# Mutations in a minibinder against a Mycolicibacterium cupin

The starting design was a three-helix, 63-residue minibinder that laid its first helix against the strands and loops of a cupin 2 conserved barrel domain protein from Mycolicibacterium. None of the binders was made or assayed; all structures and binding effects are predictions.

Target sequence: MEIINLPRSSLDGDGFGSRGIAMCSISGLDADLEARVHIAWCESHGVLGCHRAGRHQLFAIISGSGWVAGADGVRVPVSVGQAALWSPGEMHESGSENGMTVLIVASDRPFH

Starting design: MDNLEGLLAFTDIEFGFTSAELDEIRNAAKKYIKKKNGKVSSDELFRFVDKQVQRILKRKKKR

Predicted starting complex, target first:
Amino acid sequence: MEIINLPRSSLDGDGFGSRGIAMCSISGLDADLEARVHIAWCESHGVLGCHRAGRHQLFAIISGSGWVAGADGVRVPVSVGQAALWSPGEMHESGSENGMTVLIVASDRPFH
Amino acid sequence: MDNLEGLLAFTDIEFGFTSAELDEIRNAAKKYIKKKNGKVSSDELFRFVDKQVQRILKRKKKR
């Protein structure tokens, strides 16, 4: 067994239309996997800016609460234990008033 | 410097690039940062990464 620290890398400067976001690619970016797994830490008043999903995306709230929006732009509240599913190419956005931690899975295959 | 891996993670979720494509961006960005003696703002790094993304997208459209 080995214990590791998950590095946080900030998007700073409002890159990709985002604010108050740090990320870690926990599955790694150095291999071509059928699915990649990322963590996103969203600060209070943080936003993951509106963008298209490259692959099928599961966006699971693992701590805190926030909101998600799909192609229609309508914000839906979400909290721990819930996830959003977005289709490839779907415009989507998310954010949080009080902060949240999210697990993001980007997959070549649909989630059921 | 610390921003680069976060930008690459976001690039992956938006575009679904291969490891080779992400590695191209990483290596070009590291060279750019070194050329600037580490004096690269977050906005400058984002704009540079975005240029690399657009170059890769253009290359993929030619196929």

Binder Phe10 and Ile13 rested on hydrophobic and histidine side chains, while binder Asp12 formed salt bridges with target Arg36 and Arg55. Helix 2 met the target loop from Leu29 to Asp32, and helix 3 reached target Gly15 and Phe16. Each trial mutated the reference, meaning the best design so far, and was compared with it. Below, mutated residues belong to the binder and their contact partners to the target.

Trial 1. Asn3→Tyr in helix 1 was combined with Asp43→Ser and Phe46→Val in helix 3. Asn3 and Asp43 had only grazed the target, whereas Phe46 lay against Gly15 and Phe16. The predicted effect was strongly negative. Tyr3 reached Ser10 and Leu11, but binder Gly6 lost its hydrogen bond to Ser9. Val46 kept both partners, though it probably covered them less fully.

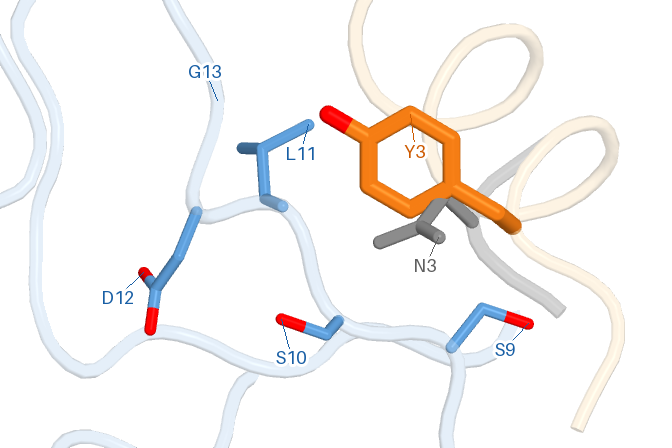
Asn3→Tyr beside target Ser9 to Gly13, with the old side chain gray, the new one orange and target residues blue. In every panel, a dashed line is a polar contact in that particular model; a bond that most other predictions lack is treated as absent in the text.

Trial 2. Gly6→Glu and Asp12→Glu altered helix 1, where the Gly6 backbone had hydrogen-bonded to Ser9 and Asp12 had engaged Arg36, His38 and Arg55. The variant was a far poorer predicted binder. It could not be placed reliably, so crowding at position 6 and a misplaced carboxylate at 12 remained conjectures.

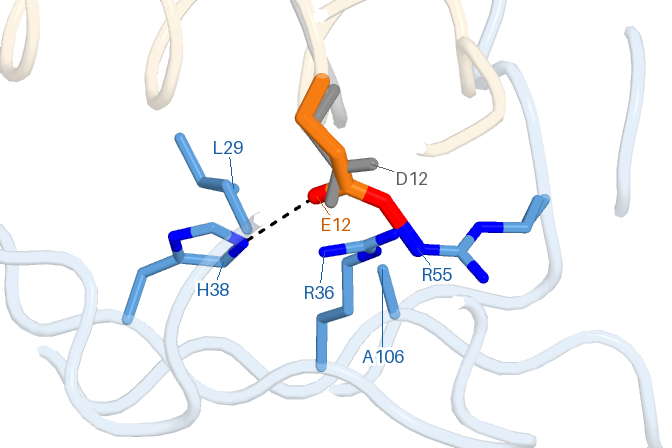
Asp12→Glu among target Leu29, Arg36, His38 and Arg55.

Trial 3. Phe17→Gln changed a loop residue whose backbone bonded to Arg36, and Asp43→Glu lengthened one that brushed Gly13. The pair was predicted to be very harmful. Both contacts survived, but helix 1 lost contacts with target Ser9, Phe16 and Met23, and binder Asp23 approached the like-charged Asp30. The Phe17 ring may have supported the binder's own shape.

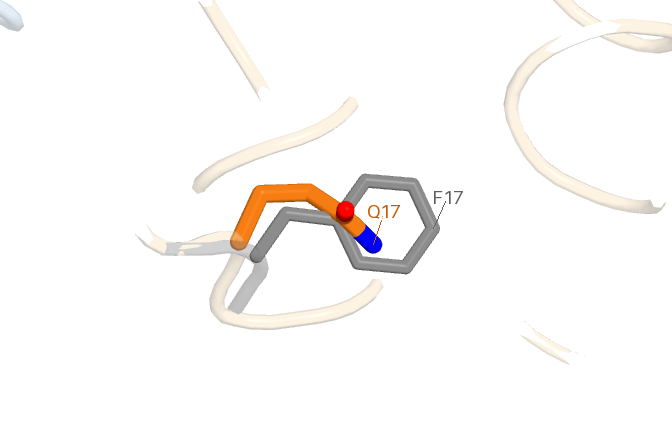
Phe17→Gln, with no target residue near enough to be drawn.

Trial 4. Leu7→Ser and Ile13→Asn replaced helix 1 residues that touched Phe16 and the His38/Ile104 surface, respectively. By the model, binding became much less likely. No dependable pose emerged; polar side chains plausibly suited these largely nonpolar surfaces poorly.

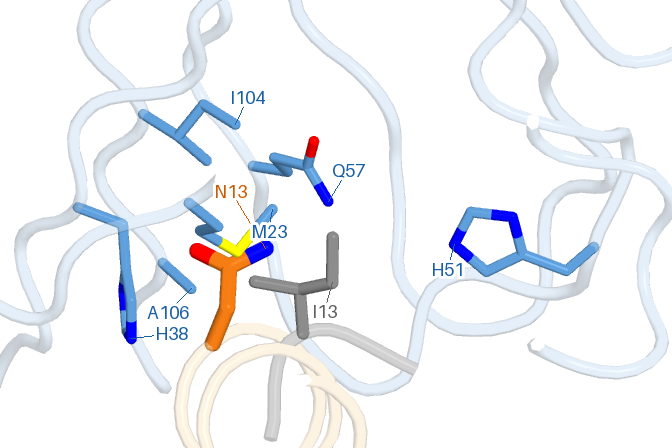
Ile13→Asn among target Met23, His38, His51 and Ile104.

Trial 5. Glu14→Asp accompanied Phe17→Glu. Glu14, in helix 1, had lain against His51 and bonded backbone to backbone with Gly54, while Phe17 had bonded to Arg36. A large negative effect was predicted. The binder's placement was uncertain, leaving no contacts to explain the result.

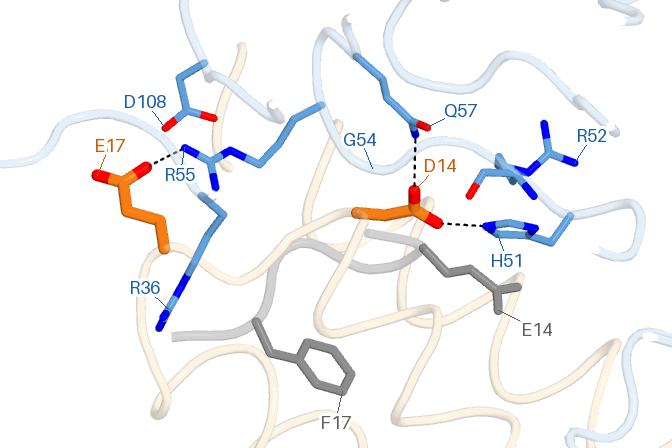
Glu14→Asp and Phe17→Glu near target Arg36, His51, Gly54 and Arg55.

Trial 6. Asn3→Phe enlarged a residue skimming target Ser9 to Asp12, and Glu14→Arg reversed the charge beside His51. The result was a poorer predicted binder. Phe3 met Ser10 and Leu11, and Arg14 added Phe16, which binder Leu7 released. A positive charge near target Arg52 may have outweighed the added packing.

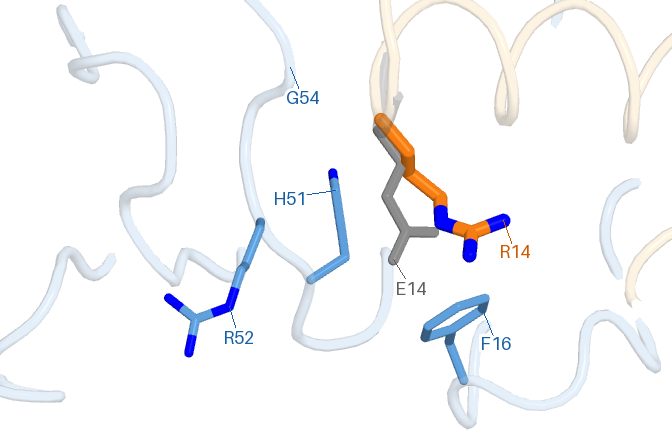
Glu14→Arg beside target Phe16, His51, Arg52 and Gly54.

Trial 7. Glu5→Pro in helix 1 was paired with Asp23→Arg in helix 2. Glu5 had lightly touched Ser9 and Leu29, and Asp23 had no steady partner. The pair was predicted to be helpful, and this design became the reference. Pro5 rested on Ser9, binder Asn3 gained a backbone hydrogen bond to that serine, and Arg23 just reached Asp30. Proline may have steadied the helix start, and arginine probably suited the acidic loop, but their contributions were not separated.

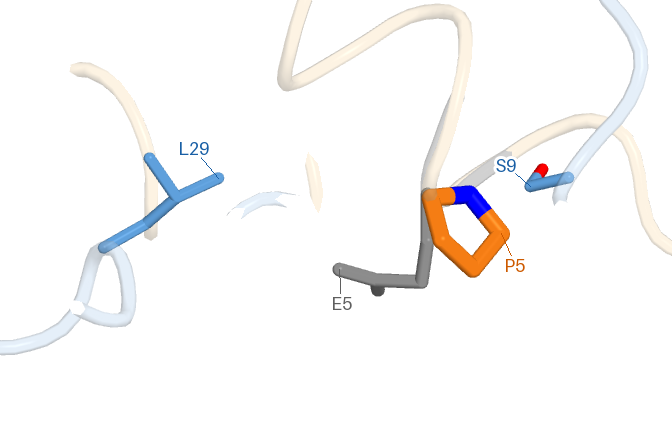
Glu5→Pro beside target Ser9 and Leu29.

Trial 8. The mutations were Leu4→Thr, Glu14→Met and, in helix 3, Ser42→Asp. Leu4 had brushed Ser9, Glu14 had contacted His51, and Ser42 had grazed target Asp12. The model made this variant much less likely to bind. Met14 added Phe16, but Asp42 had no stable partner and binder Asp2 lost its bond to Ser9. Repulsion between Asp42 and target Asp12 may have contributed.

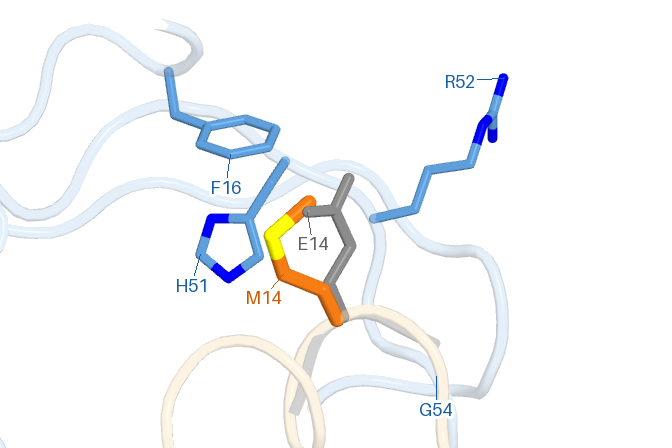
Glu14→Met beside target Phe16, His51, Arg52 and Gly54.

Trial 9. Gly6→Asn, Ala9→Phe and Phe17→Leu changed residues contacting Ser9, Met23 and Arg36, respectively. Together they were predicted to be highly harmful. No trustworthy pose was obtained, although added bulk at two small, target-facing positions could have obstructed helix 1.

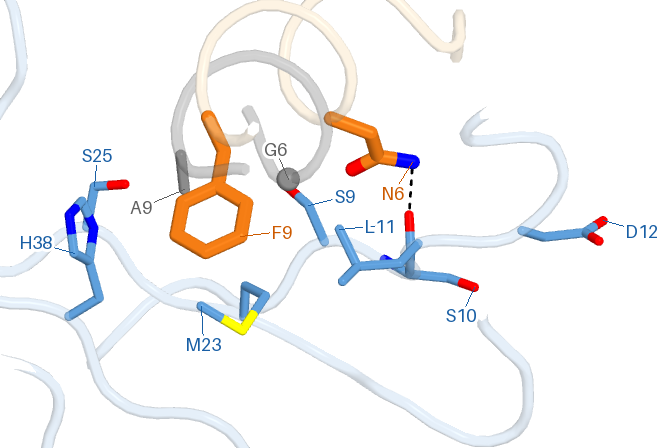
Ala9→Phe and Gly6→Asn near target Ser9, Leu11, Met23 and His38.

Trial 10. Phe10→Leu and Glu14→Tyr came with Ser19→Thr in helix 2. Phe10 had sat among Leu11, Phe16, Leu48 and His51, Glu14 had adjoined His51, and Ser19 had bonded to Asp32 through backbone and side chain. This was a much poorer predicted binder. Leu10 gained Met23 but lost Leu48 and His51, and Thr19 traded the backbone bond to Asp32 for bonds to Ala31 and Arg36. Tyr14 bonded to Ser18 and Gly49, apparently without compensating for the underfilled pocket or altered loop contact.

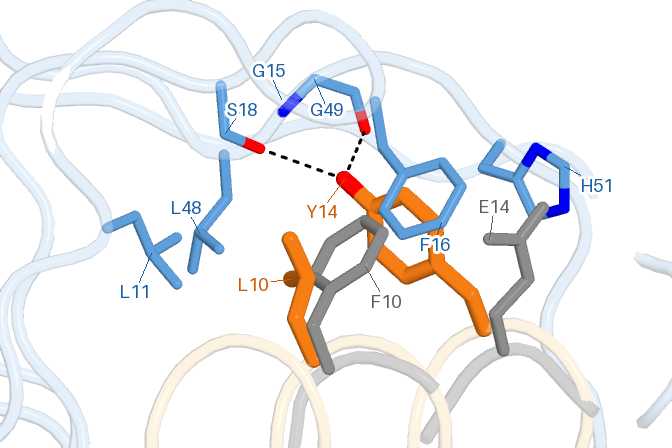
Glu14→Tyr and Phe10→Leu among target Leu11, Phe16, Leu48 and His51.

Trial 11. Glu14→Ala and Ser19→Gly trimmed side chains that met His51 and the Asp30 to Asp32 stretch, respectively. The predicted effect was negative. Ala14 retained His51 and Gly54, whereas Gly19 lost the hydrogen bonds to Asp32, perhaps loosening the start of helix 2.

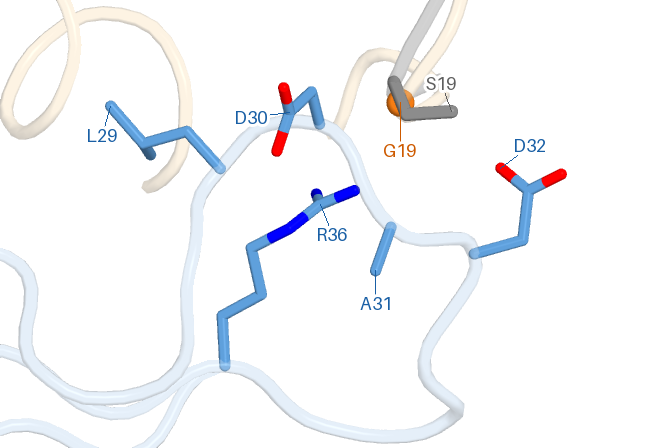
Ser19→Gly beside target Leu29 to Asp32 and Arg36.

Trial 12. Gly6→Ala, Phe10→Met and Ile13→Leu reshaped the contact face of helix 1. Gly6 had bonded to Ser9, Phe10 had occupied the Phe16/Leu48 pocket, and Ile13 had touched His38, His51 and Ile104. The variant was a better predicted binder and became the reference. Ala6 kept the bond and added packing against Ser9 and Leu11, Met10 added Met23 to the existing partners, and Leu13 held His38 and Ile104. A closer nonpolar fit probably offset the loss of binder Asn3's bond to Ser9, though no single mutation could be credited.

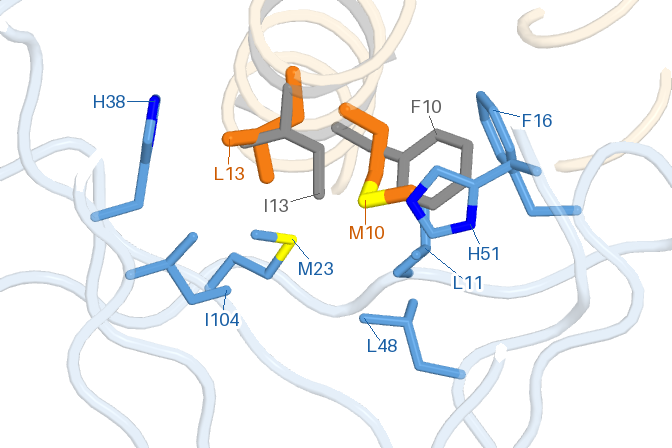
Ile13→Leu and Phe10→Met among target Phe16, Met23, His38, Leu48 and Ile104.

Trial 13. Asn3→Gln, Ala9→His and Ser19→Ile replaced residues that had, in turn, skimmed the Ser9 loop, touched Met23 and bonded to Asp32. Binding was far less likely, by the model. Gln3 and His9 bonded to the target backbone at Asp12 and Ser25, but Ile19 left Asp32 for Leu29 and Arg36. Losing that polar anchor, or crowding at position 9, may have cost more than the new bonds supplied.

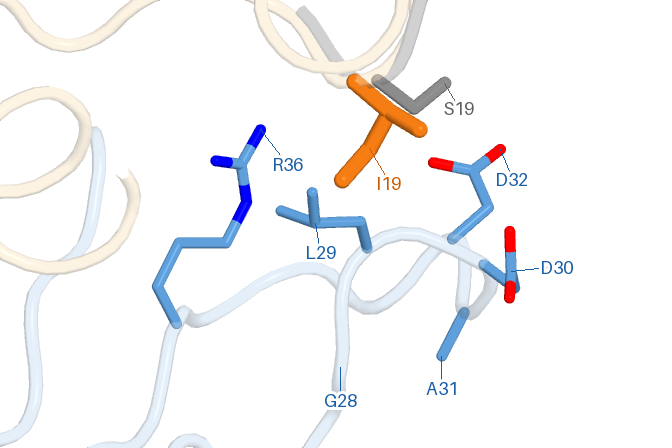
Ser19→Ile beside target Gly28 to Asp32 and Arg36.

Trial 14. Leu7→Met changed a residue at the fringe of Leu11 and Phe16, and Met10→Phe restored the ring in the adjoining pocket. The pair was predicted to be harmless but brought no clear gain, so the reference stayed. Met7 settled against Phe16, while Phe10 lacked the Met23 contact and binder Asp12 lost its bridge to Arg55. Gains and losses may have cancelled.

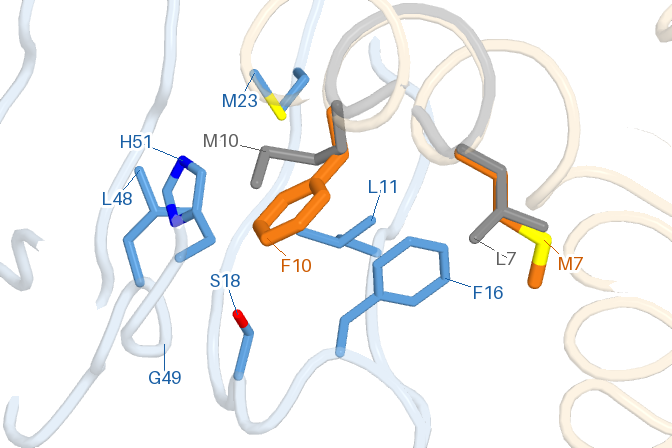
Met10→Phe and Leu7→Met among target Leu11, Phe16, Met23 and Leu48.

Trial 15. Thr18→Met altered a loop residue grazing Asp32 and Arg36; Asp43→Ile replaced one bonded to the backbone of target Asp14, close to its negative charge. The predicted effect was about neutral, and neither mutation was retained. Met18 leaned on Asp32, and Ile43 only brushed Gly13 and Gly15. Relief of repulsion possibly balanced the lost bond.

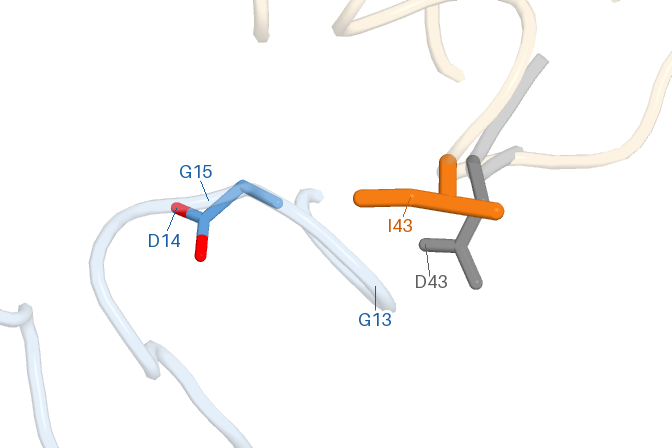
Asp43→Ile beside target Gly13, Asp14 and Gly15.

Trial 16. Pro5→Lys and Leu8→Asn changed helix 1, where Pro5 had rested on Ser9 and Leu8 had scarcely reached Leu29. They were predicted to be severely harmful. Lys5 kept only a glancing contact with Ser9, Asn8 remained marginal, and binder Arg23 lost a bond to the Asp30 backbone. These modest shifts hardly explained the drop; the helix itself may have been destabilized.

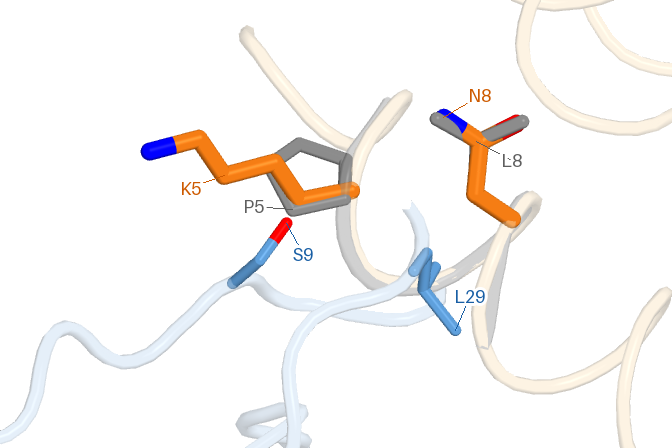
Pro5→Lys and Leu8→Asn near target Ser9 and Leu29.

Trial 17. Glu14→Asp and Phe17→Tyr were joined by Leu22→Asn in helix 2. Glu14 had contacted His51, Arg52 and Gly54, Phe17 had bonded to Arg36, and Leu22 had covered Leu29. A far poorer predicted binder resulted. Binder Asp14 bonded to His51 and Gln57, but the mutated positions gave up their links to Arg52, Arg36 and Leu29 and the Gly54 backbone bond, suggesting that this segment had shifted.

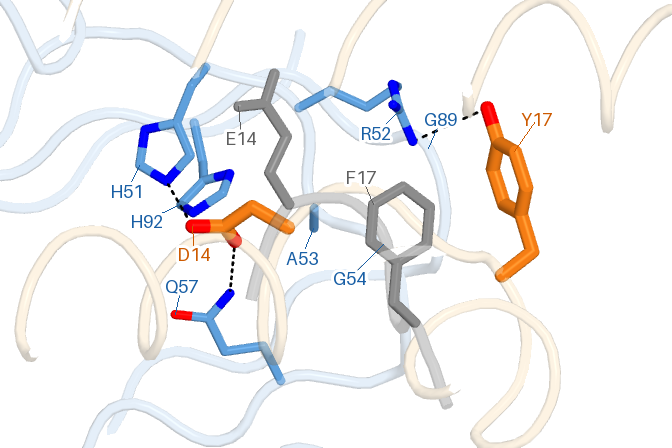
Glu14→Asp and Phe17→Tyr near target His51, Gly54, Gln57 and Gly89.

Trial 18. Leu13→Gly, Thr18→Phe and Arg23→Met were introduced together. Leu13 had lain on His38 and Ile104, Thr18 had grazed Asp32, and Arg23 had bonded to Asp30. The predicted effect was sharply negative. Phe18 met Asp32 and Met23 met Leu29 and Asp30, but Gly13 kept only its backbone bond to Gly54. A cavity at position 13 and the lost charge at 23 were plausible causes.

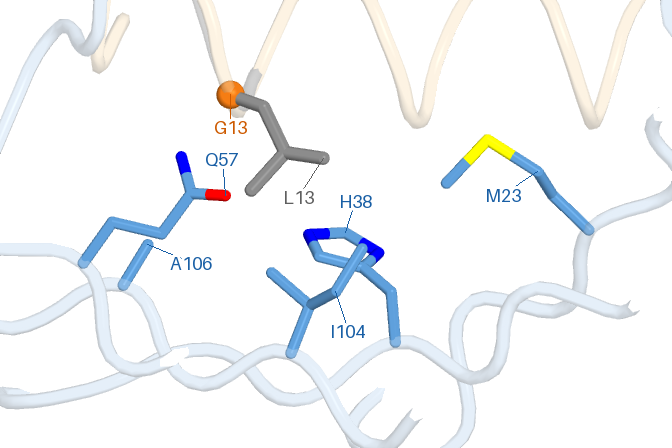
Leu13→Gly among target Met23, His38, Gln57 and Ile104.

The best predicted binder overall came from trial 12 and carried Glu5→Pro, Gly6→Ala, Phe10→Met, Ile13→Leu and Asp23→Arg. By the model it was more likely to bind than the starting design, and its interface was predicted with confidence.

Final design: MDNLPALLAMTDLEFGFTSAELREIRNAAKKYIKKKNGKVSSDELFRFVDKQVQRILKRKKKR

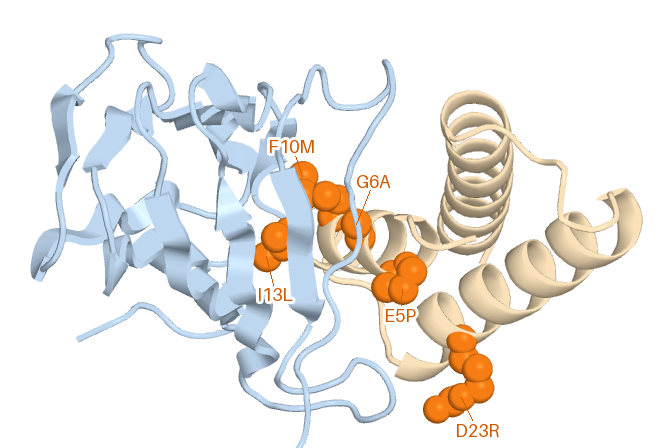
The final complex, with the target pale blue, the binder pale orange and side chains that differ from the start as orange spheres.

Because mutations were always grouped, preferences at individual positions are inferred. The predictions favored a close-fitting helix 1, with proline at binder position 5, small residues at 6 and 9, methionine or phenylalanine at 10 for the target's Phe16/Leu48 pocket, and leucine or isoleucine at 13 against target His38 and Ile104. Around this core they favored binder Asp12 between target Arg36 and Arg55, Glu14 beside target His51, and Ser19 and Arg23 facing the target's acidic Asp30/Asp32 loop. They also favored keeping the binder's hydrophobic Phe17, Leu22 and Phe46, along with its backbone bonds to target Ser9, Arg36 and Gly54. Binder positions 7, 18 and 43 accepted some nonpolar replacements. The predictions disfavored bulk at 6 and 9, a polar or absent side chain at 13, and new peripheral contacts gained at the expense of these anchors.